User: The target is 30S ribosomal protein S3, possibly just one domain of it: MDYFIVFVTTVTGLYFHWWLYVRIKRWMDRDLALSLAGQDQARRDYMLERLDEARRQGVKRRDLPRWLERTAADYPAS

The starting design is an 81-residue minibinder: SEKEELKEAALALLDGELSIEEAEVADLEEDIEENRERRERKAKEKGHPPPPASIFERLAAGVDAMKANIEFLKAIKAKVA

Structure prediction before any mutation:
């Protein structure tokens, strides 16, 4: 068994898992924010900015749906 | 011997990491199901059609890829052990 090849393959597999995990979670957070905005482009841009703000504040993913719903209610309805 | 002790330590670390990865996949499956339930409930409350199945099919495919990768790493571990 070539230990170098086993090591590289193992590290690549572990990295691939981490990459997928992060990508799927980020996609779901983005989908959540956009689902609250509907089809209006201005509202969609607003909700994506609010998602970035939640990340800067360190809002946990379990609290994210409630946090985004509250900020969506603050968006002017007109 | 030192070489076998290093191998056993490395396999134990890998086993721990794979256990964590299985827990992370289970967590994603729960998150996806909760998201599906929330969107279906909201659509029903507003009288809208349910969200397209293709969204959840793509999420499931991603999770399946993660599971396949975990099984691949387990196979490597078994060959080394």
């Amino acid at each position: 068994m070539d230990y170098f090849i086993v090591f590289v393959t193992t590290v690549t597999g572990l990295y691939f898992h981490w990459w997928l995990y992060v990508r799927i979670k980020r996609w779901m957070d983005r989908d959540l924010a956009l689902s609250l905005a509907g089809q209006d482009q201005a509202r969609r841009d607003y909700m994506l900015e609010r998602l970035d703000e939640a990340r800067r504040q360190g809002v946990k993913r379990r609290d994210l749906p409630r946090w985004l719903e509250r900020t969506a209610a603050d968006y002017p309805a007109s | 011997s030192e070489k076998e002790e290093l191998k056993e330590a490395a396999l134990a670390l890998l086993d721990g990491e794979l256990s964590i990865e299985e827990a992370e996949v289970a967590d994603l499956e729960e998150d996806i199901e909760e998201n599906r339930e929330r969107r279906e409930r909201k659509a029903k409350e507003k009288g809208h059609p349910p969200p397209p199945a293709s969204i959840f099919e793509r999420l499931a495919a991603g999770v399946d890829a993660m599971k396949a990768n975990i099984e691949f790493l387990k196979a490597i571990k078994a060959k080394v052990a």

Where do they meet?

Reply: Two binder helices lie along a helical face of the target. On the first, Leu28 rests against target Tyr21, Ile24 and Lys25, while Asp27 and Asp31 form salt bridges nearby. The second runs from target Trp27 and Met28 to Val6. Every structure and outcome here is a computed prediction, with nothing measured in a lab.

User: Evaluate the effect on affinity of arginine in place of binder Leu28, together with leucine in place of binder Asp31.

Reply: Predicted affinity decreases, and the binder shifts position. Arg28 gives up leucine's contacts and pairs with target Asp29, but lies near the like charge of target Arg61. Leu31 trades salt bridges to target Lys25 and Arg61 for contact with Pro65. Neither mutation can be blamed alone. The parent, meaning the best design so far, remains the starting one.

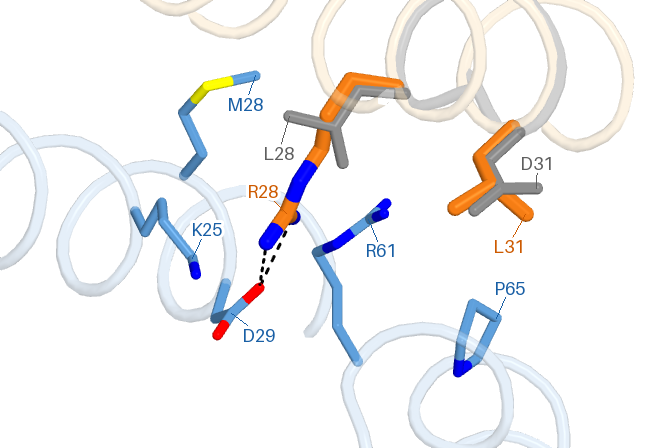
Arginine and leucine in place of binder Leu28 and Asp31 near target Lys25, Asp29 and Arg61, with the old binder overlaid on the new pose, old side chains gray, new ones orange and target residues blue. Dashes in these pictures mark polar contacts in a single prediction; the description keeps to bonds found in a majority of the models.

User: Would you expect phenylalanine in place of Leu28 to loosen the binder's hold?

Reply: Yes, the predicted hold loosens greatly, and no reliable placement emerges. Phenylalanine is also hydrophobic, so shape is the likely problem: its rigid ring may not fit among target Tyr21, Ile24 and Lys25.

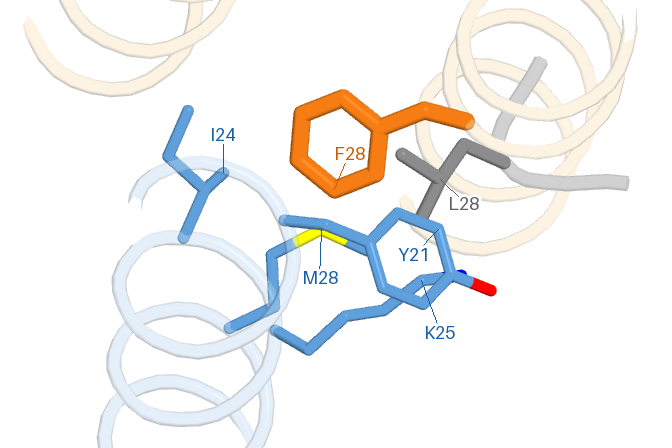
Phenylalanine in place of binder Leu28, with target Tyr21, Ile24 and Lys25.

User: Rate tyrosine in place of binder Glu21 as positive, negative or null for affinity.

Reply: Negative, most likely. This first-helix glutamate leans on target His17. Tyrosine keeps that contact and adds hydrogen bonds to the target backbone at Gly13 and Leu14, so the contacts do not explain the predicted loss.

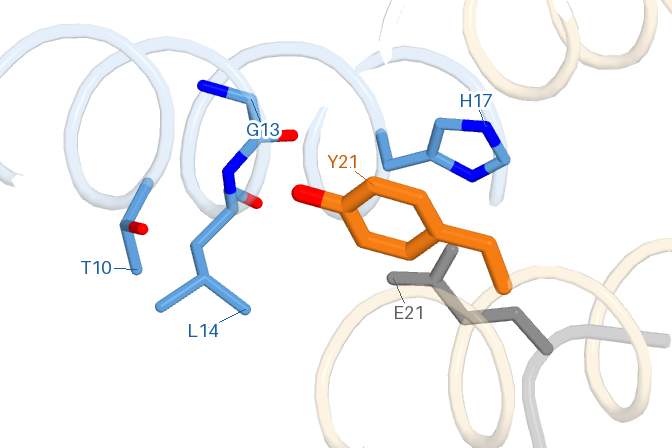
Tyrosine in place of binder Glu21, with target Gly13, Leu14 and His17.

User: Is the interaction likely to be reinforced by tryptophan in place of binder Asp27?

Reply: No, it is predicted to be undermined. Aspartate forms a salt bridge with target Lys25, whereas tryptophan only grazes target Tyr21. The mutant seems to give up a charge pair for a ring with little to lie against.

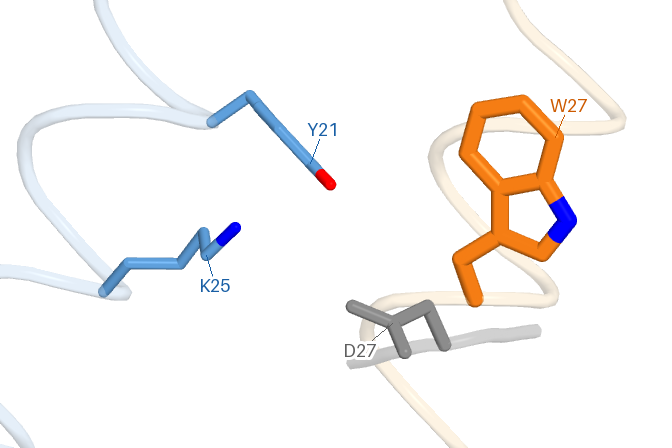
Tryptophan in place of binder Asp27, with target Tyr21 and Lys25.

User: Suppose the binder has lysine in place of both Arg38 and Leu59. What happens to binding?

Reply: It is expected to weaken sharply, leaving no dependable pose. First-helix Arg38 hardly reaches the target, while second-helix Leu59 covers target Trp27 and Met28. A charge on that hydrophobic patch is a plausible cause, though this mutant does not separate the two mutations.

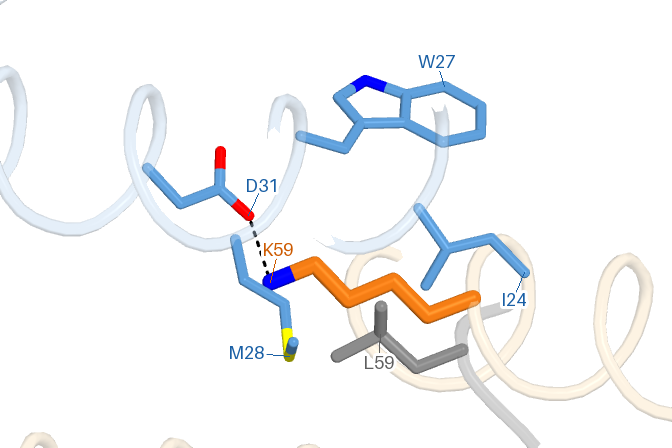
Lysine in place of binder Leu59, with target Trp27 and Met28.

User: Up, down or flat: how does isoleucine in place of binder Lys42 affect binding?

Reply: Up, in the prediction. Late in the first helix, lysine only brushes target Leu36 and Glu69. Isoleucine settles against that leucine, probably a better match for its hydrocarbon surface. Binder Asn35 also gains contact with target Met28, and binder Arg41 pairs with target Glu69. This mutant becomes the parent.

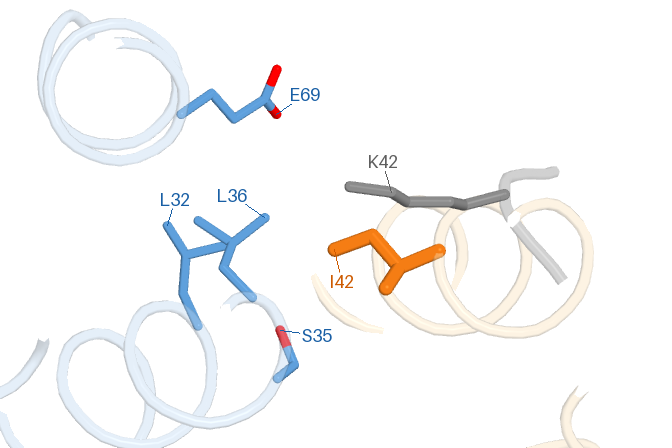
Isoleucine in place of binder Lys42, with target Leu36 and Glu69.

User: Evaluate the effect on affinity of lysine in place of binder Ile32.

Reply: Computed affinity decreases. This first-helix isoleucine lies against target Met28, which lysine scarcely touches, and binder Asn35 loses that methionine too. Farther off, binder Asn69 lets go of target Gly13 and Phe16. The methionine appears to prefer a nonpolar partner here.

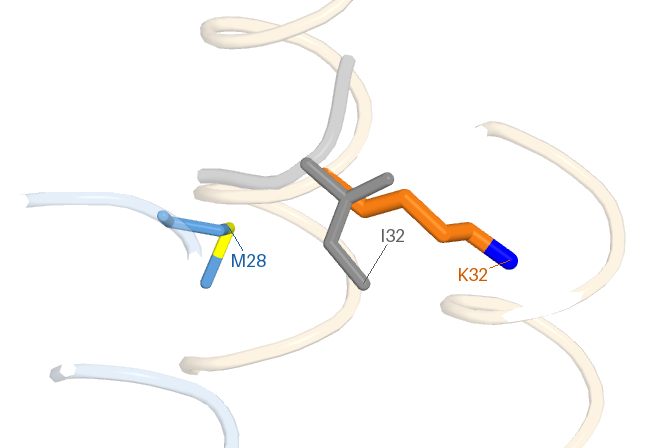
Lysine in place of binder Ile32, with target Met28.

User: Would you expect tyrosine in place of Leu59 to loosen the binder's hold?

Reply: No, it tightens the modelled hold. Tyrosine retains leucine's contacts with target Trp27 and Met28 and adds a hydrogen bond to target Asp31. A ring tipped with a hydroxyl seems to suit a greasy patch with an acidic edge. Although the binder's own Asp31 loses its salt bridges, this mutant is the new parent, carrying Ile42 and Tyr59.

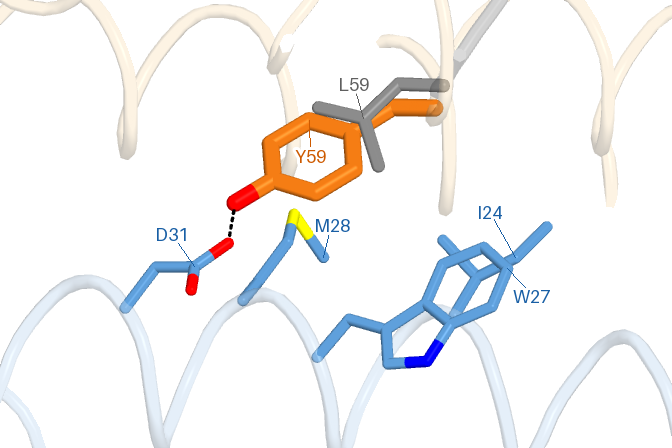
Tyrosine in place of binder Leu59, with target Trp27, Met28 and Asp31.

User: Rate methionine in place of binder Arg41 as positive, negative or null.

Reply: Null is the prediction. The first-helix salt bridge to target Glu69 disappears, and methionine finds no lasting partner. Either that bridge is worth little or gains elsewhere, such as binder Asp27 pairing with target Lys25, offset it. The parent keeps arginine.

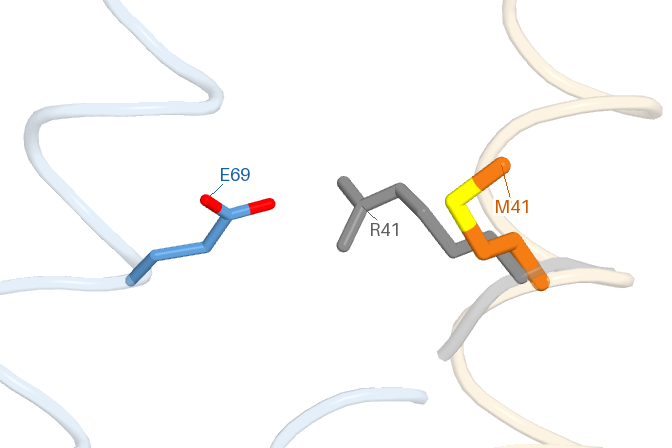
Methionine in place of binder Arg41, with target Glu69.

User: Is the interaction likely to be reinforced by valine in place of binder Leu73?

Reply: No, it is expected to stay much as it is. On the second helix, leucine meets target Thr10 and Gly13, while the shorter valine just skims Thr9. Binder Glu24 and Asn69 lose hydrogen bonds, but binder Ala10 and Leu13 gain packing, which may compensate. Leucine stays.

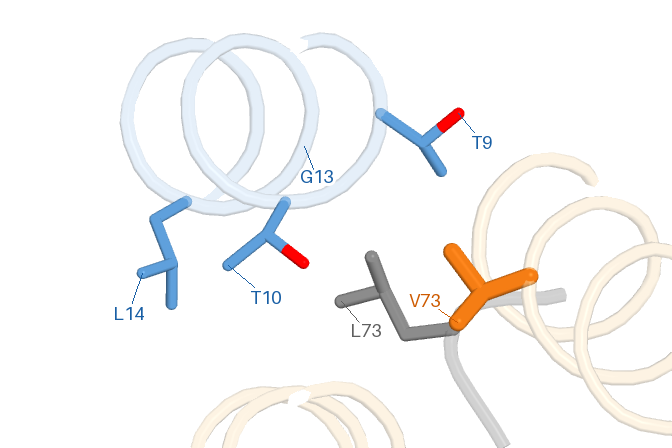
Valine in place of binder Leu73, with target Thr9, Thr10 and Gly13.

User: Suppose the binder has arginine in place of Gly62. What happens to binding?

Reply: It probably weakens, going by the prediction. This second-helix glycine sits at the limit of contact with target Leu20 and Ile24. Arginine reaches that isoleucine, but binder Asn69 loses target Gly13 and Phe16, suggesting that the added bulk disturbs how the helix lies.

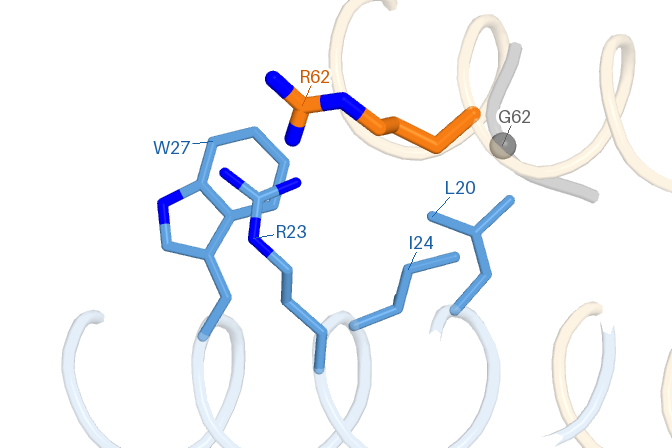
Arginine in place of binder Gly62, with target Leu20 and Ile24.

User: Up, down or flat: what does tyrosine in place of Glu21 do in the current parent?

Reply: Flat, as computed. Tyrosine keeps glutamate's contact with target His17, and both touches target Leu14 and hydrogen-bonds to its backbone. The same mutation hurts the starting design, so its effect seems to depend on the rest of the binder. Glutamate is retained.

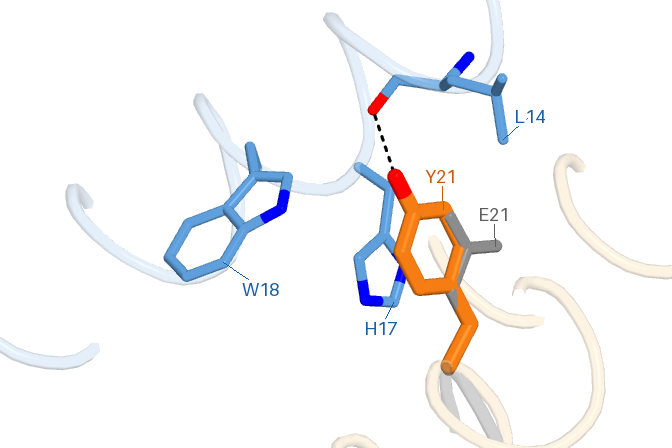
Tyrosine in place of binder Glu21, with target Leu14, His17 and Trp18.

User: Evaluate the effect on affinity of tryptophan in place of binder Leu28.

Reply: Predicted affinity decreases steeply. Tryptophan keeps target Tyr21, Ile24 and Lys25 and adds Leu20. However, binder Tyr59, Met66 and Asn69 lose target Trp27, Tyr21 and Phe16, respectively. The large ring may prop the second helix away, consistent with phenylalanine's poor showing here.

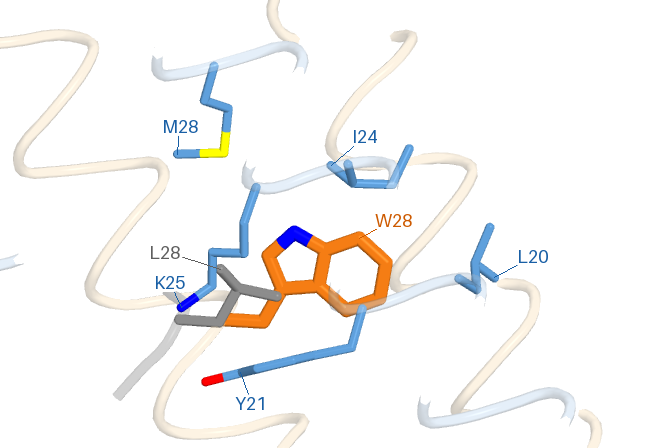
Tryptophan in place of binder Leu28, with target Leu20, Tyr21, Ile24 and Lys25.

User: Would you expect alanine in place of Val80 to loosen the binder's hold?

Reply: No, the predicted hold is essentially unchanged. Valine touches target Val6 from the end of the second helix, and alanine makes no consistent contact. That peripheral packing apparently contributes little. The parent keeps valine.

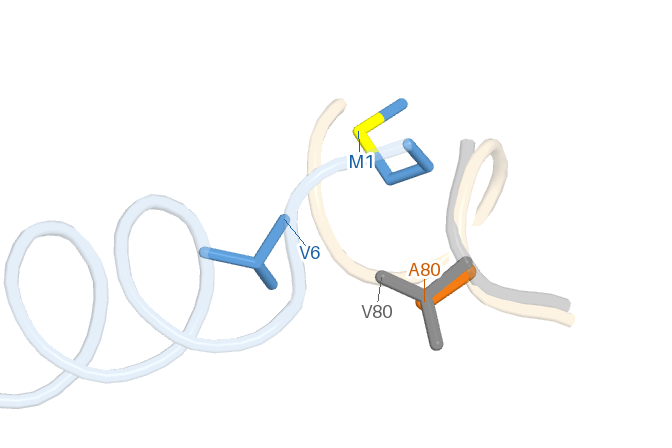
Alanine in place of binder Val80, with target Met1 and Val6.

User: Rate tryptophan in place of binder Glu17 as positive, negative or null.

Reply: Most likely null, as modelled. This first-helix glutamate hardly meets target Leu14, whereas tryptophan rests on it. The new contact may be too exposed to matter, and the mutation is not carried forward.

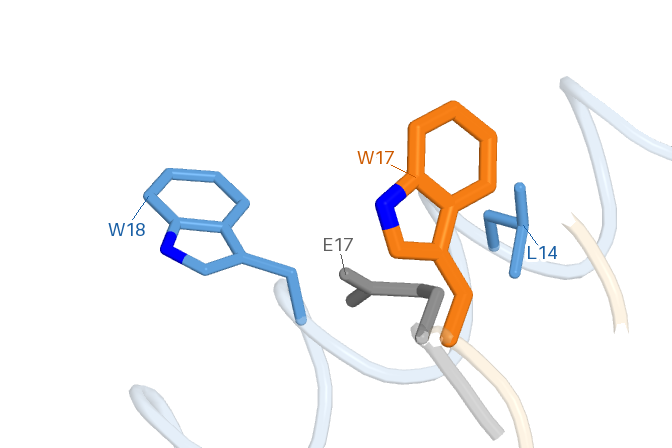
Tryptophan in place of binder Glu17, with target Leu14 and Trp18.

User: Is the interaction likely to be reinforced by glutamate in place of binder Arg39, together with tyrosine in place of binder His48?

Reply: Yes, it is predicted to be reinforced. First-helix Arg39 lies against target Asp31 and Leu32; glutamate contacts target Leu32 and Ser35, with a hydrogen bond to the leucine's backbone. In the binder's loop, histidine only skirts target Ser35 and Gly38, while tyrosine lies over Ala37 and Gly38, whose small size may let a ring approach closely. Either mutation or both could be responsible, and both pass into the parent.

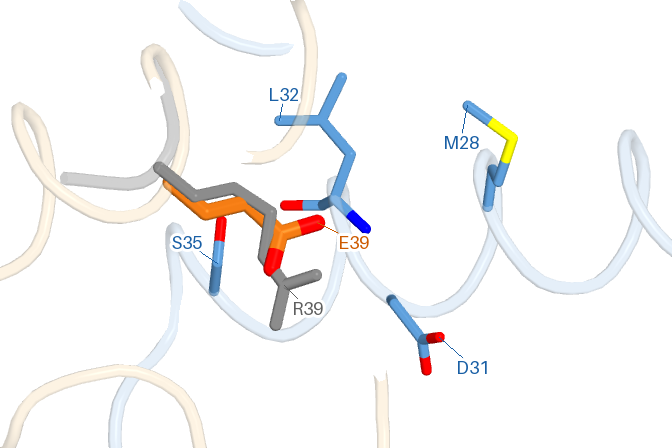
Glutamate in place of binder Arg39, with target Asp31, Leu32 and Ser35.

User: Suppose this parent has arginine in place of Leu28, with no other mutation. What happens to binding?

Reply: It is expected to weaken greatly, and the binder adopts another pose. Leucine's packing against target Tyr21 and Ile24 is gone, and arginine sits beside target Lys25 and Arg61. Lost hydrophobic contact and repulsion between positive charges probably both contribute.

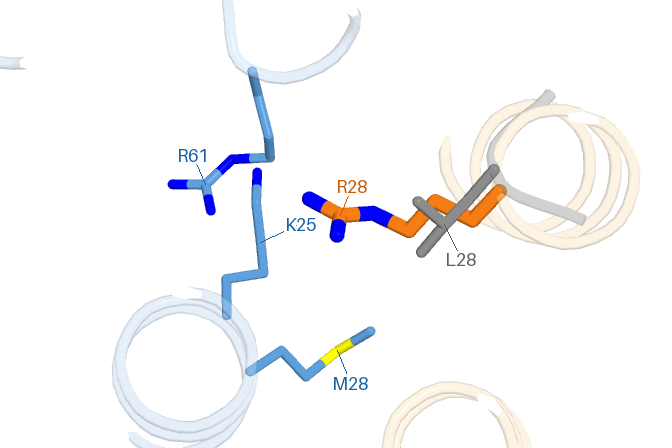
Arginine in place of binder Leu28 near target Lys25 and Arg61, with the old binder overlaid on the new pose.

User: Up, down or flat: how does phenylalanine in place of binder Asp27 affect binding?

Reply: Far down, in the prediction. Aspartate only grazes target Tyr21 in this parent, yet the mutant docks differently, with phenylalanine faintly touching target Arg62. These contacts do not explain so large a loss, though tryptophan also fares poorly here.

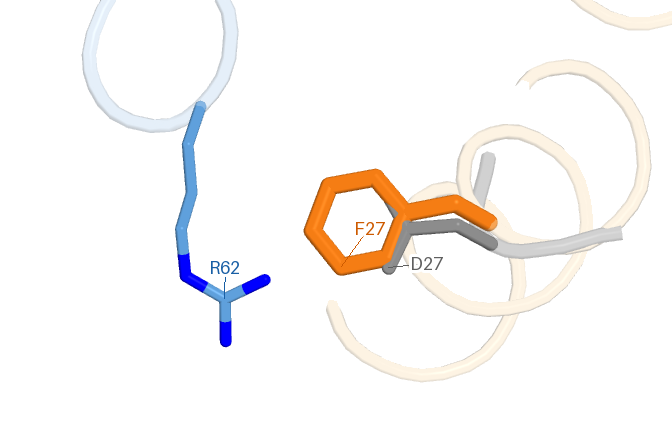
Phenylalanine in place of binder Asp27 near target Arg62, with the old binder overlaid on the new pose.

User: Which design ranks highest overall?

Reply: The one carrying Glu39, Ile42, Tyr48 and Tyr59, which ranks far above the start and has a confidently predicted interface: SEKEELKEAALALLDGELSIEEAEVADLEEDIEENREREERIAKEKGYPPPPASIFERYAAGVDAMKANIEFLKAIKAKVA

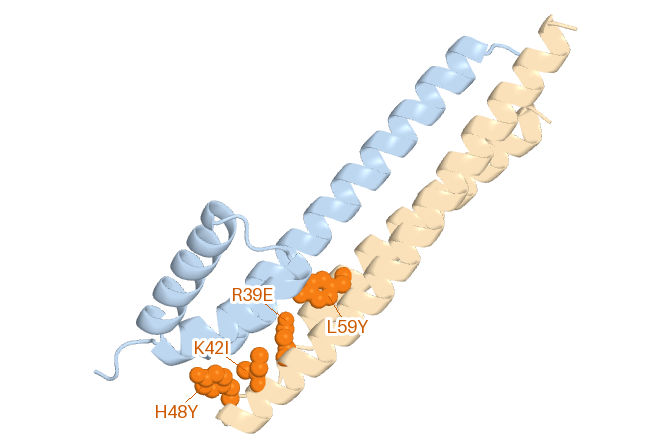
The whole final complex, with the target pale blue, the binder pale orange and side chains that differ from the start as orange spheres.

User: What does this target want from a binder?

Reply: The predictions favor a closely fitted hydrophobic center: binder Leu28 against target Tyr21, Ile24 and Lys25, binder Ile32 against target Met28, and binder Tyr59 covering target Trp27 and Met28 while hydrogen-bonding to target Asp31. Toward the loop, they favor nonpolar Ile42 on target Leu36, and Glu39 with Tyr48, judged only as a pair, along target Leu32 to Gly38.

They also favor keeping binder position 62 small and retaining the binder's aspartates near target Lys25 and Arg61, with clearer evidence for Asp27 than Asp31. Binder positions 17, 41, 73 and 80 tolerate the one substitution each receives, while tyrosine at 21 is neutral at best. The binder changes they disfavor are aromatic rings at 27 or 28 and positive side chains at 28, 32, 62 and possibly 59.